Mutating a minibinder against a bacterial Aha1-like protein

The starting design is a 65-residue minibinder that lays its four-stranded sheet against the strands of its target, a bacterial Activator of Hsp90 ATPase homologue 1/2-like C-terminal domain-containing protein.

Target sequence: MRSTINKTIVLPAKADQLFRMYLDADVHAAFTGAPARVSDVAGAPFEAFGGLLKGTMLSVIKPRLIVQSWRSVNFADDAPDSTLILSFSDEDGEGRIDLVHVDVPENDYQGVTGGWDSRYFEPWLSYLQNN

Starting design: DLDPKEPVFIRAKAGDKNIYIAFIGGFVVIFTADDIDQKKLKKFAEDYKKTTPDDWEVVLINIAQ

Predicted starting complex, target first:
């Protein structure tokens, strides 16, 4: 019924830079191409893509770990939020992100799985290559 | 055994409630969205840590309902 997504990506920036880019609302919005609300404060709201994604920051351990709740507009109104875990580490002068996304509902599983690549990692790579 | 670059995810049951454990990036992230007593959750984490390598950092999160 609900499944876990695992992904790993290496991007051409140091891990601490990738960490800061995710948590900087203006930079997050710049590389995804859509409005974002995000901070490093546990308990603070998270929003991305102008509110299509919502959640709450649960734990932020600088510059290595982010844990947050996460839902999209495709989750049923009575469905619990999923949980997103992002780990940032250095790999040969570049930044590695490991993603574990827990409790993704089946009706959104394919969309969320593909969306991590097409809406986050691919635009992020493009942004880093052009800036 | 455990590799920081090979995440592992486990769902454990505490009665009818879930406790999730993620091994990722040198962290053992233990969390629940269910209404579980904080003392019991901490004891679960302490017991579970005994079976994990000493160089992994435990992060305990109770997602309030």
């Amino acid at each position: 019924m609900r499944s876990t997504i695992n992904k790993t990506i290496v991007l051409p920036a140091k891990a601490d830079q990738l960490f800061r880019m995710y948590l900087d609302a203006d930079v997050h919005a710049a590389f995804t191409g859509a409005p974002a609300r995000v901070s490093d404060v546990a308990g603070a709201p998270f929003e991305a893509f102008g509110g299509l994604l919502k959640g709450t920051m649960l734990s932020v351990i600088k510059p290595r770990l982010i844990v947050q709740s996460w839902r999209s507009v495709n989750f049923a109104d009575d469905a619990p939020d999923s949980t997103l875990i992002l780990s940032f580490s250095d790999e040969d002068g570049e930044g590695r992100i490991d993603l574990v996304h827990v409790d993704v509902p089946e009706n959104d599983y394919q969309g969320v799985t593909g969306g991590w690549d097409s809406r986050y990692f691919e635009p992020w790579l493009s942004y880093l290559q052009n800036n | 055994d455990l590799d920081p670059k090979e995440p592992v995810f486990i769902r454990a049951k505490a009665g009818d409630k879930n406790i999730y454990i993620a091994f990722i990036g040198g962290f053992v992230v233990i969390f629940t969205a269910d209404d579980i007593d904080q003392k019991k959750l901490k004891k679960f984490a302490e017991d579970y840590k005994k079976t994990t390598p000493d160089d992994w950092e435990v992060v305990l999160i109770n997602i309030a309902q």

Binder residues I24, F27, V29 and F31 cover a largely nonpolar surface that includes target I61, L65, I85, V100 and V102. Around it, binder K5 pairs with target E91, the backbone of binder G25 hydrogen-bonds to target R64, and binder Y20 reaches target D103. All structures and binding outcomes here are computed, and none is measured. Each candidate is made from the template, meaning the best design so far, and compared with it. Mutations always refer to the binder.

1. What does G25S/F31W do, given that G25 bonds through its backbone to target R64 and F31 rests on target T83, I85 and V102? The calculation disfavors it. Both positions keep their contacts and add hydrogen bonds, S25 to target S87 and W31 to target T83, but binder K5 loses its salt bridge to target E91. The larger residues may shift the binder, though neither can be blamed alone.

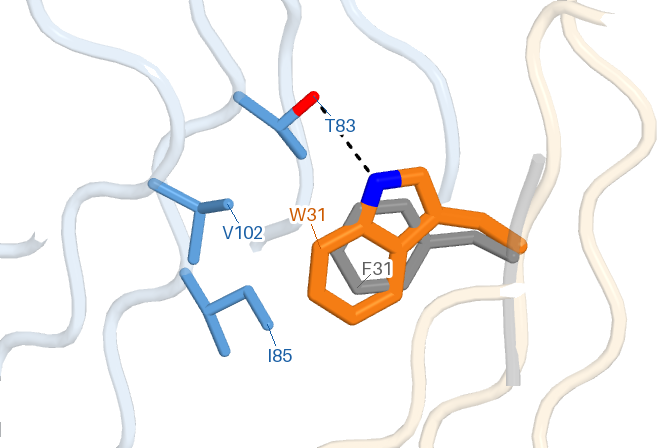
F31W beside target T83, I85 and V102, with the old side chain gray, the new one orange and target residues blue. Dashes in these pictures mark polar contacts in a single prediction; the text follows the consensus of the predictions, so the two can differ.

2. F9, on the binder's first strand, lies against target T4 and V102. How does F9V fare? It is expected to enhance affinity and becomes the template. Valine keeps target V102 and gives up T4. A small, beta-branched side chain suits a strand and may fit this spot more easily than a long one.

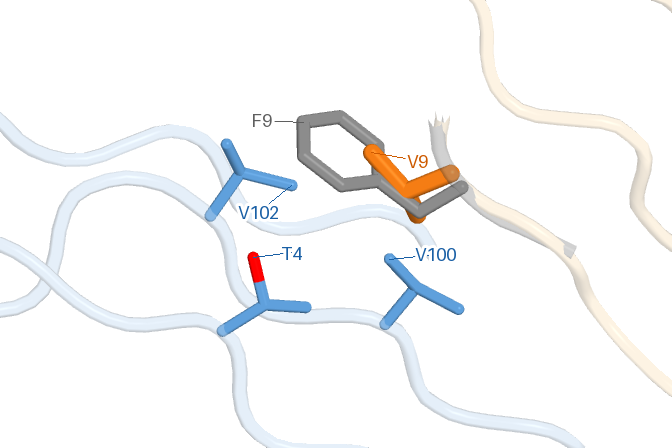
F9V with target T4, V100 and V102.

3. What follows when F31Y adds a hydroxyl to the ring covering target T83, I85 and V102? The candidate is strongly disfavored by the calculation. Tyrosine still touches target T83 and V102 but leaves I85. The hydroxyl may be hard to accommodate where it finds no hydrogen-bonding partner.

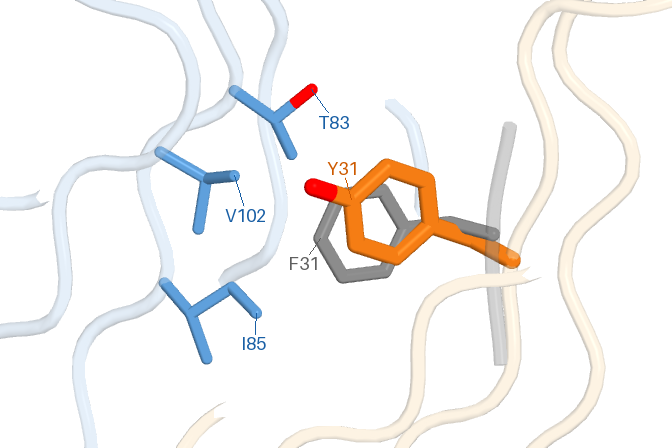
F31Y with target T83, I85 and V102.

4. In a binder loop, G25 bonds to target R64 and G26 only grazes it. What is the effect of G25D/G26D? A large reduction in affinity is expected, and no reliable bound arrangement emerges. Although aspartate can pair with arginine, this turn may need glycine's backbone freedom, and adjacent negative charges may strain it further.

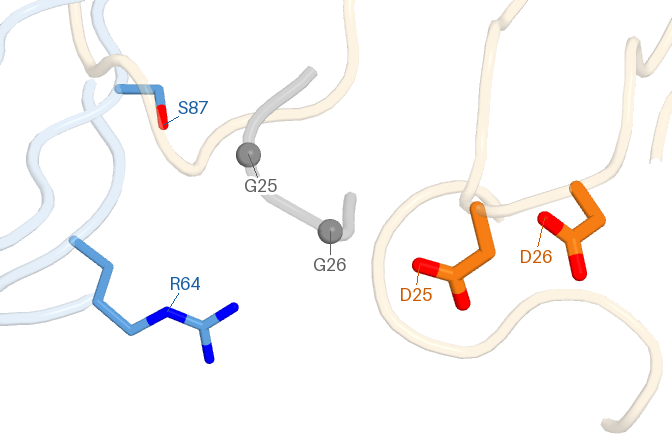
G25D/G26D laid onto the earlier design's pose, near target R64 and S87.

5. Binder F27 contacts target I61, R64 and L65, and binder V59 also meets target I61. How does F27D/V59M compare? The calculation heavily disfavors it and cannot place the binder with confidence. Putting a short, charged group on a nonpolar patch is a likely cause, but the methionine's share is unknown.

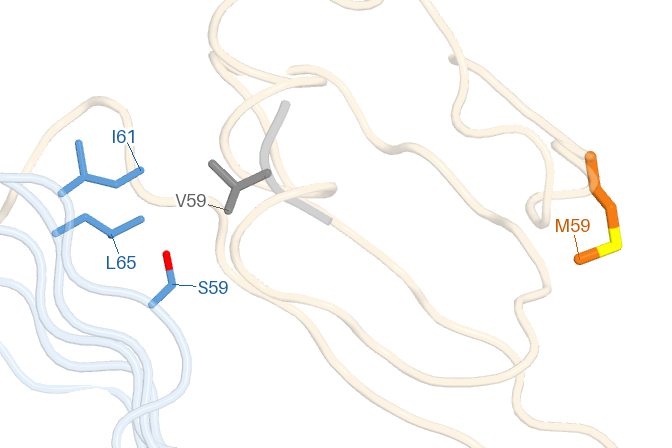
V59M laid onto the earlier design's pose, near target S59, I61 and L65.

6. What happens when G25A/F31Q alters both the glycine bonded to target R64 and the ring over target T83, I85 and V102? Predicted affinity falls sharply, and the binder's position becomes uncertain. A methyl group could crowd the turn, or the amide could sit poorly on the nonpolar surface. This candidate does not separate the two.

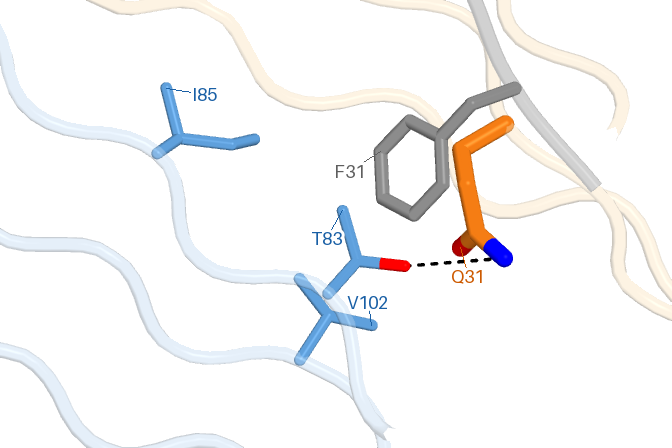
F31Q with target T83, I85 and V102.

7. The binder's own I61, on its fourth strand, now touches target L58 and V67. What does I61V do? It is expected to reduce affinity. Valine retains both partners, while binder K5 loses its salt bridge to target E91 and its packing against R96. The shorter side chain perhaps changes how the sheet sits, but the local contacts offer no explanation.

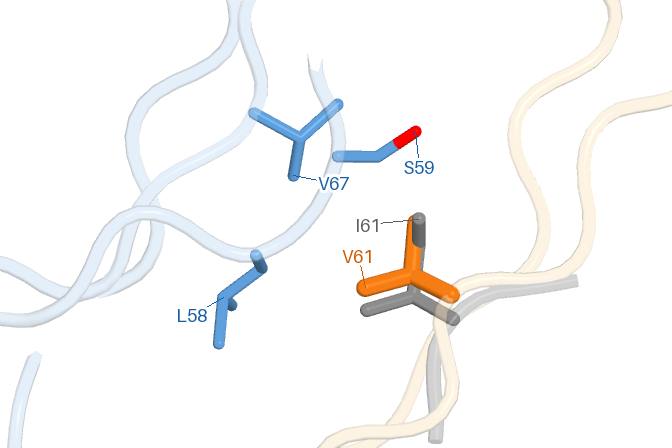
Binder I61V with target L58, S59 and V67.

8. Binder I24 nestles among target I85, S87, D98 and V100, next to the bond between binder G25 and target R64. What comes of I24Y/G25L? It is strongly disfavored by the calculation, which finds no convincing complex. Both mutations add bulk, so crowding at either position is plausible.

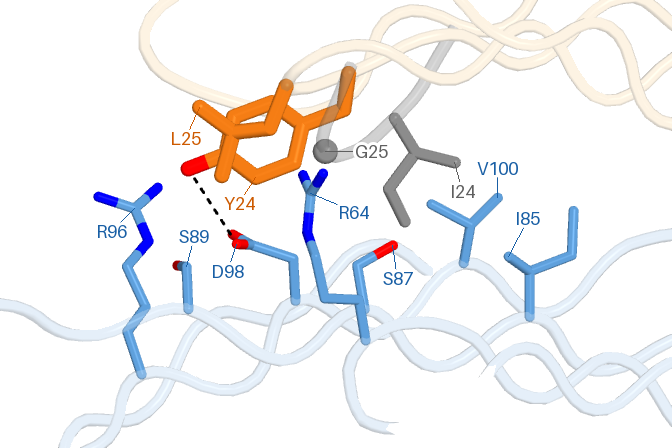
I24Y/G25L with target R64, I85, S87, S89, R96, D98 and V100.

9. How does N18W/F27E fare, when N18 has no lasting target contact and F27 lies on target I61, R64 and L65? Affinity is expected to drop greatly, and the modelled binder has no dependable placement. As in candidate 5, a carboxylate replaces the ring, which suggests that this patch prefers a nonpolar partner. An effect of the tryptophan cannot be excluded.

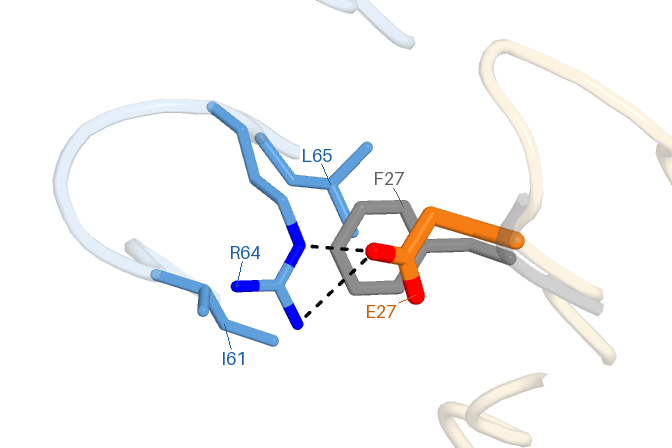
F27E with target I61, R64 and L65.

10. Binder Y20 leans on target V102 and D103 and hydrogen-bonds to the latter, while binder N18 stays clear. What does N18T/Y20R change? Predicted affinity is about the same, so the template stays. R20 forms a salt bridge with target D103, and T18 remains out of contact. The charge pair may roughly replace what tyrosine provides.

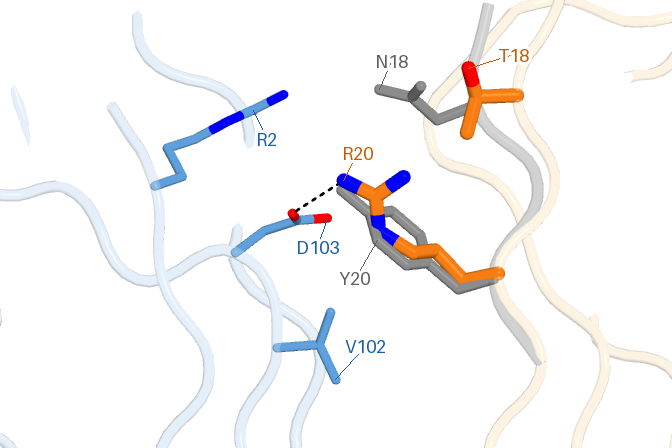
N18T/Y20R with target R2, V102 and D103.

11. What about E6K/Y20T, which changes a loop residue with no regular target partner and the tyrosine on target V102 and D103? The calculation favors it, and both mutations enter the template. K6 makes no lasting contact and T20 only brushes target V102, but binder R11 now forms a salt bridge with target D103. Removing the ring may give that arginine room, although the charge reversal at position 6 could also contribute.

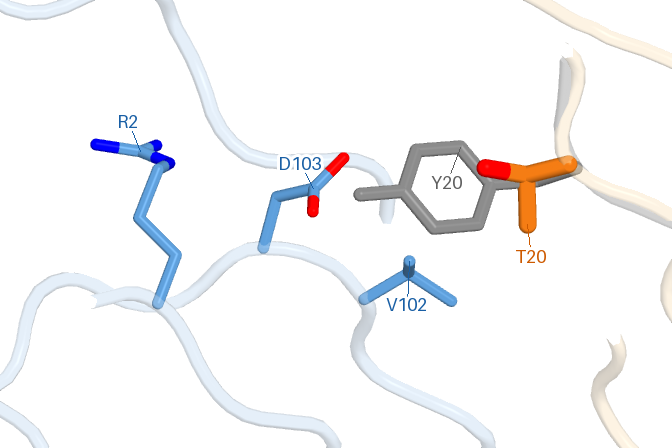
Y20T with target R2, V102 and D103.

12. Neither D1 nor A33, both in binder loops, consistently touches the target. What is the result of D1S/A33K? The calculation shows no real preference, and the template is kept. S1 stays free, while K33 pairs with target D103 and hydrogen-bonds to the backbone of target D81. It also approaches the positive target R2, which may cancel those gains.

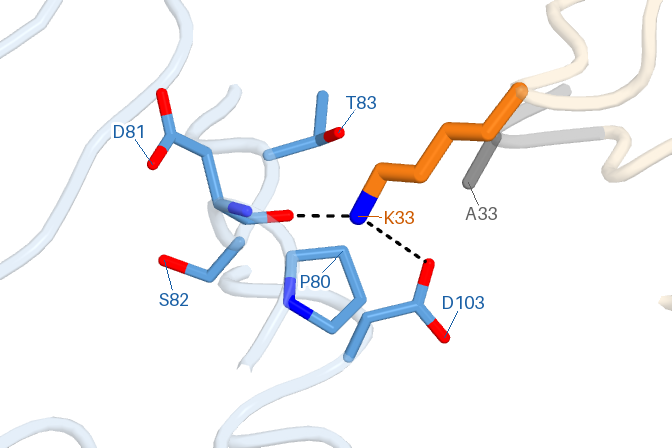
A33K with target P80, D81, S82, T83 and D103.

13. What happens when F31L puts an aliphatic side chain in place of the ring on target T83, I85 and V102? Reduced affinity is expected. Leucine reaches only target T83, and binder I63 loses touch with target L58. Its branched shape may fit less well than the flat ring and disturb how the sheet sits.

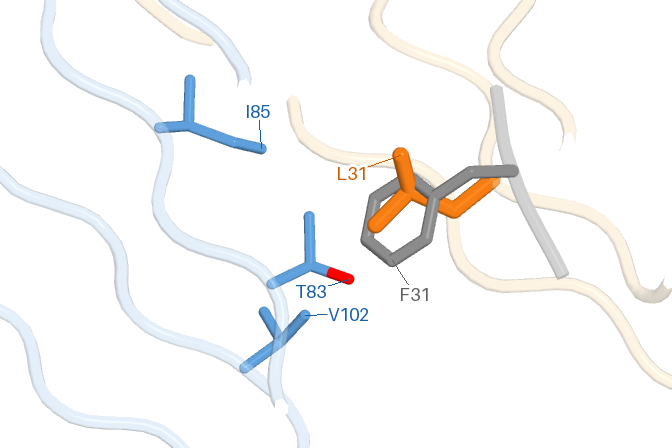
F31L with target T83, I85 and V102.

14. And what if F31S replaces that ring over target T83, I85 and V102 with a small polar group? Expected affinity is essentially unchanged, and the template keeps F31. Serine makes no persistent target contact, so lost packing alone cannot explain the tyrosine and leucine results. An ill-fitting side chain may cost more here than one small enough to stay out of the way.

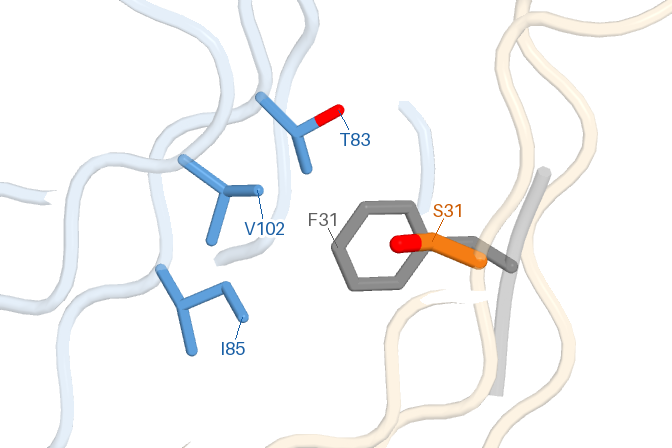
F31S with target T83, I85 and V102.

15. Binder F27 covers target I61, R64 and L65, and binder E57 skims the first two. How does F27P/E57G compare? It is heavily disfavored by the calculation, with no trustworthy bound structure. Both mutations fall in strands, where proline removes a backbone hydrogen-bond donor and glycine adds flexibility. Damage to the sheet may therefore compound the loss of the ring.

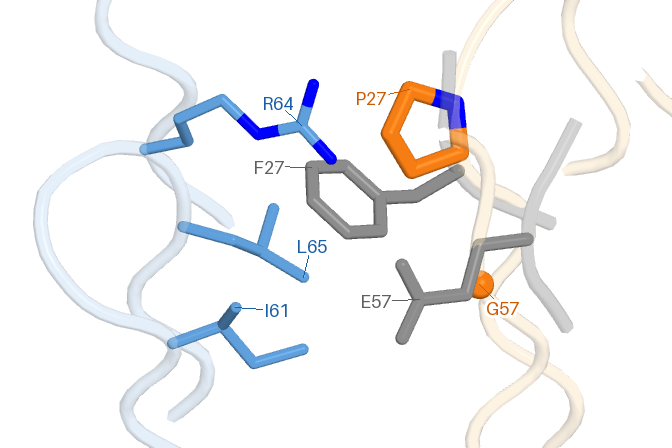
F27P/E57G laid onto the earlier design's pose, near target I61, R64 and L65.

16. What does R11A/F31L do, with R11 paired to target D103 and F31 seated on target T83, I85 and V102? It is expected to reduce affinity. The salt bridge disappears, and leucine again touches only target T83. Since F31L is disfavored by itself, the cost of R11A remains unclear.

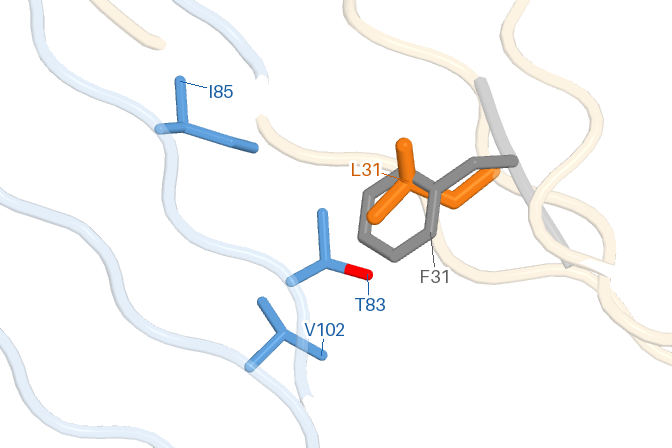
The F31L mutation of R11A/F31L, with target T83, I85 and V102.

17. Binder K5 pairs with target E91 and lies along the like-charged target R96, to which it makes a backbone hydrogen bond. Binder R11 pairs with target D103. What follows from K5R/R11K? This candidate is favored by the calculation and becomes the template. Those contacts all persist, and R5 adds a hydrogen bond to the backbone of target D90. Arginine's longer reach and extra donors may account for the gain, but neither mutation is tested alone.

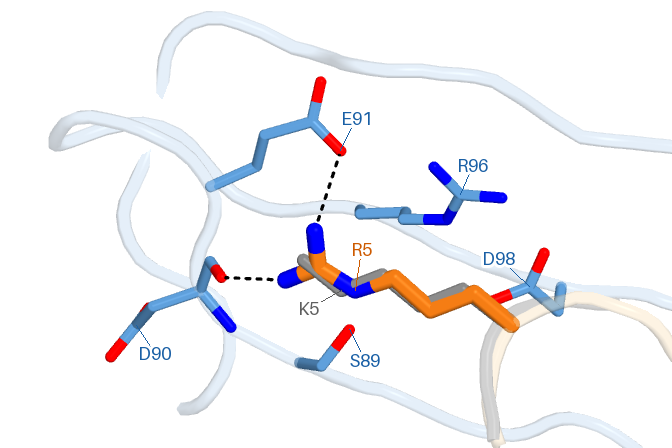
K5R with target S89, D90, E91, R96 and D98.

18. In this template, binder V9 touches target V102 and binder E57 forms a salt bridge with target R64. How does V9M/E57Y fare? The calculation disfavors it. Methionine reaches target T4 as well as V102, much as the original phenylalanine does, and Y57 has no stable partner. The lost salt bridge, the renewed bulk at position 9 or both may be responsible.

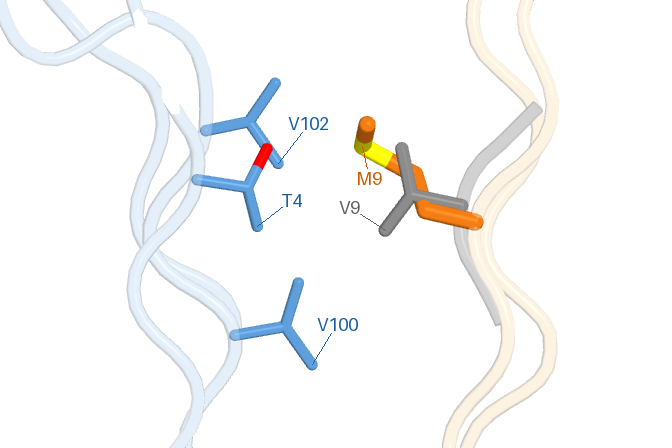
V9M with target T4, V100 and V102.

The best design overall is candidate 17, which carries K5R/E6K/F9V/R11K/Y20T. The calculation strongly favors it over the starting design and predicts its interface with confidence.

Final design: DLDPRKPVVIKAKAGDKNITIAFIGGFVVIFTADDIDQKKLKKFAEDYKKTTPDDWEVVLINIAQ

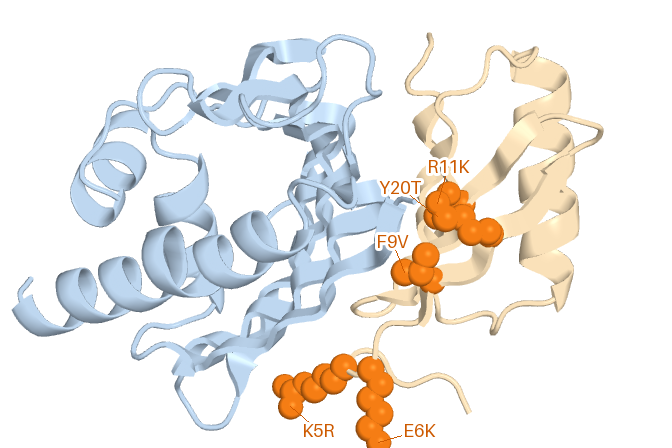
The final complex, with the target pale blue, the binder pale orange and the side chains that differ from the start as orange spheres.

Against this target, the predictions favor a nonpolar center on an intact sheet. Binder I24 sits among target I85, S87, D98 and V100, binder V29 adds to the cover of target I85, and binder F27 lies on target I61, R64 and L65. Binder I61, which is preferred to valine, meets target L58, S59 and V67. Compact valine suits binder position 9, against target V102. At binder position 31, phenylalanine and serine do about equally well, while leucine and especially tyrosine are disfavored.

Around that center, the favored design supplies complementary charges: R5 for target E91, K11 for target D103 and E57 for target R64. A small residue at binder position 20 may leave room for the pairing with target D103. Added polar contacts do not by themselves raise predicted affinity, as candidates 1 and 12 show.

The predictions argue against an acid or proline at binder position 27, extra bulk in the turn at positions 24 to 26, and replacing G25, although each of these changes is seen only alongside another mutation.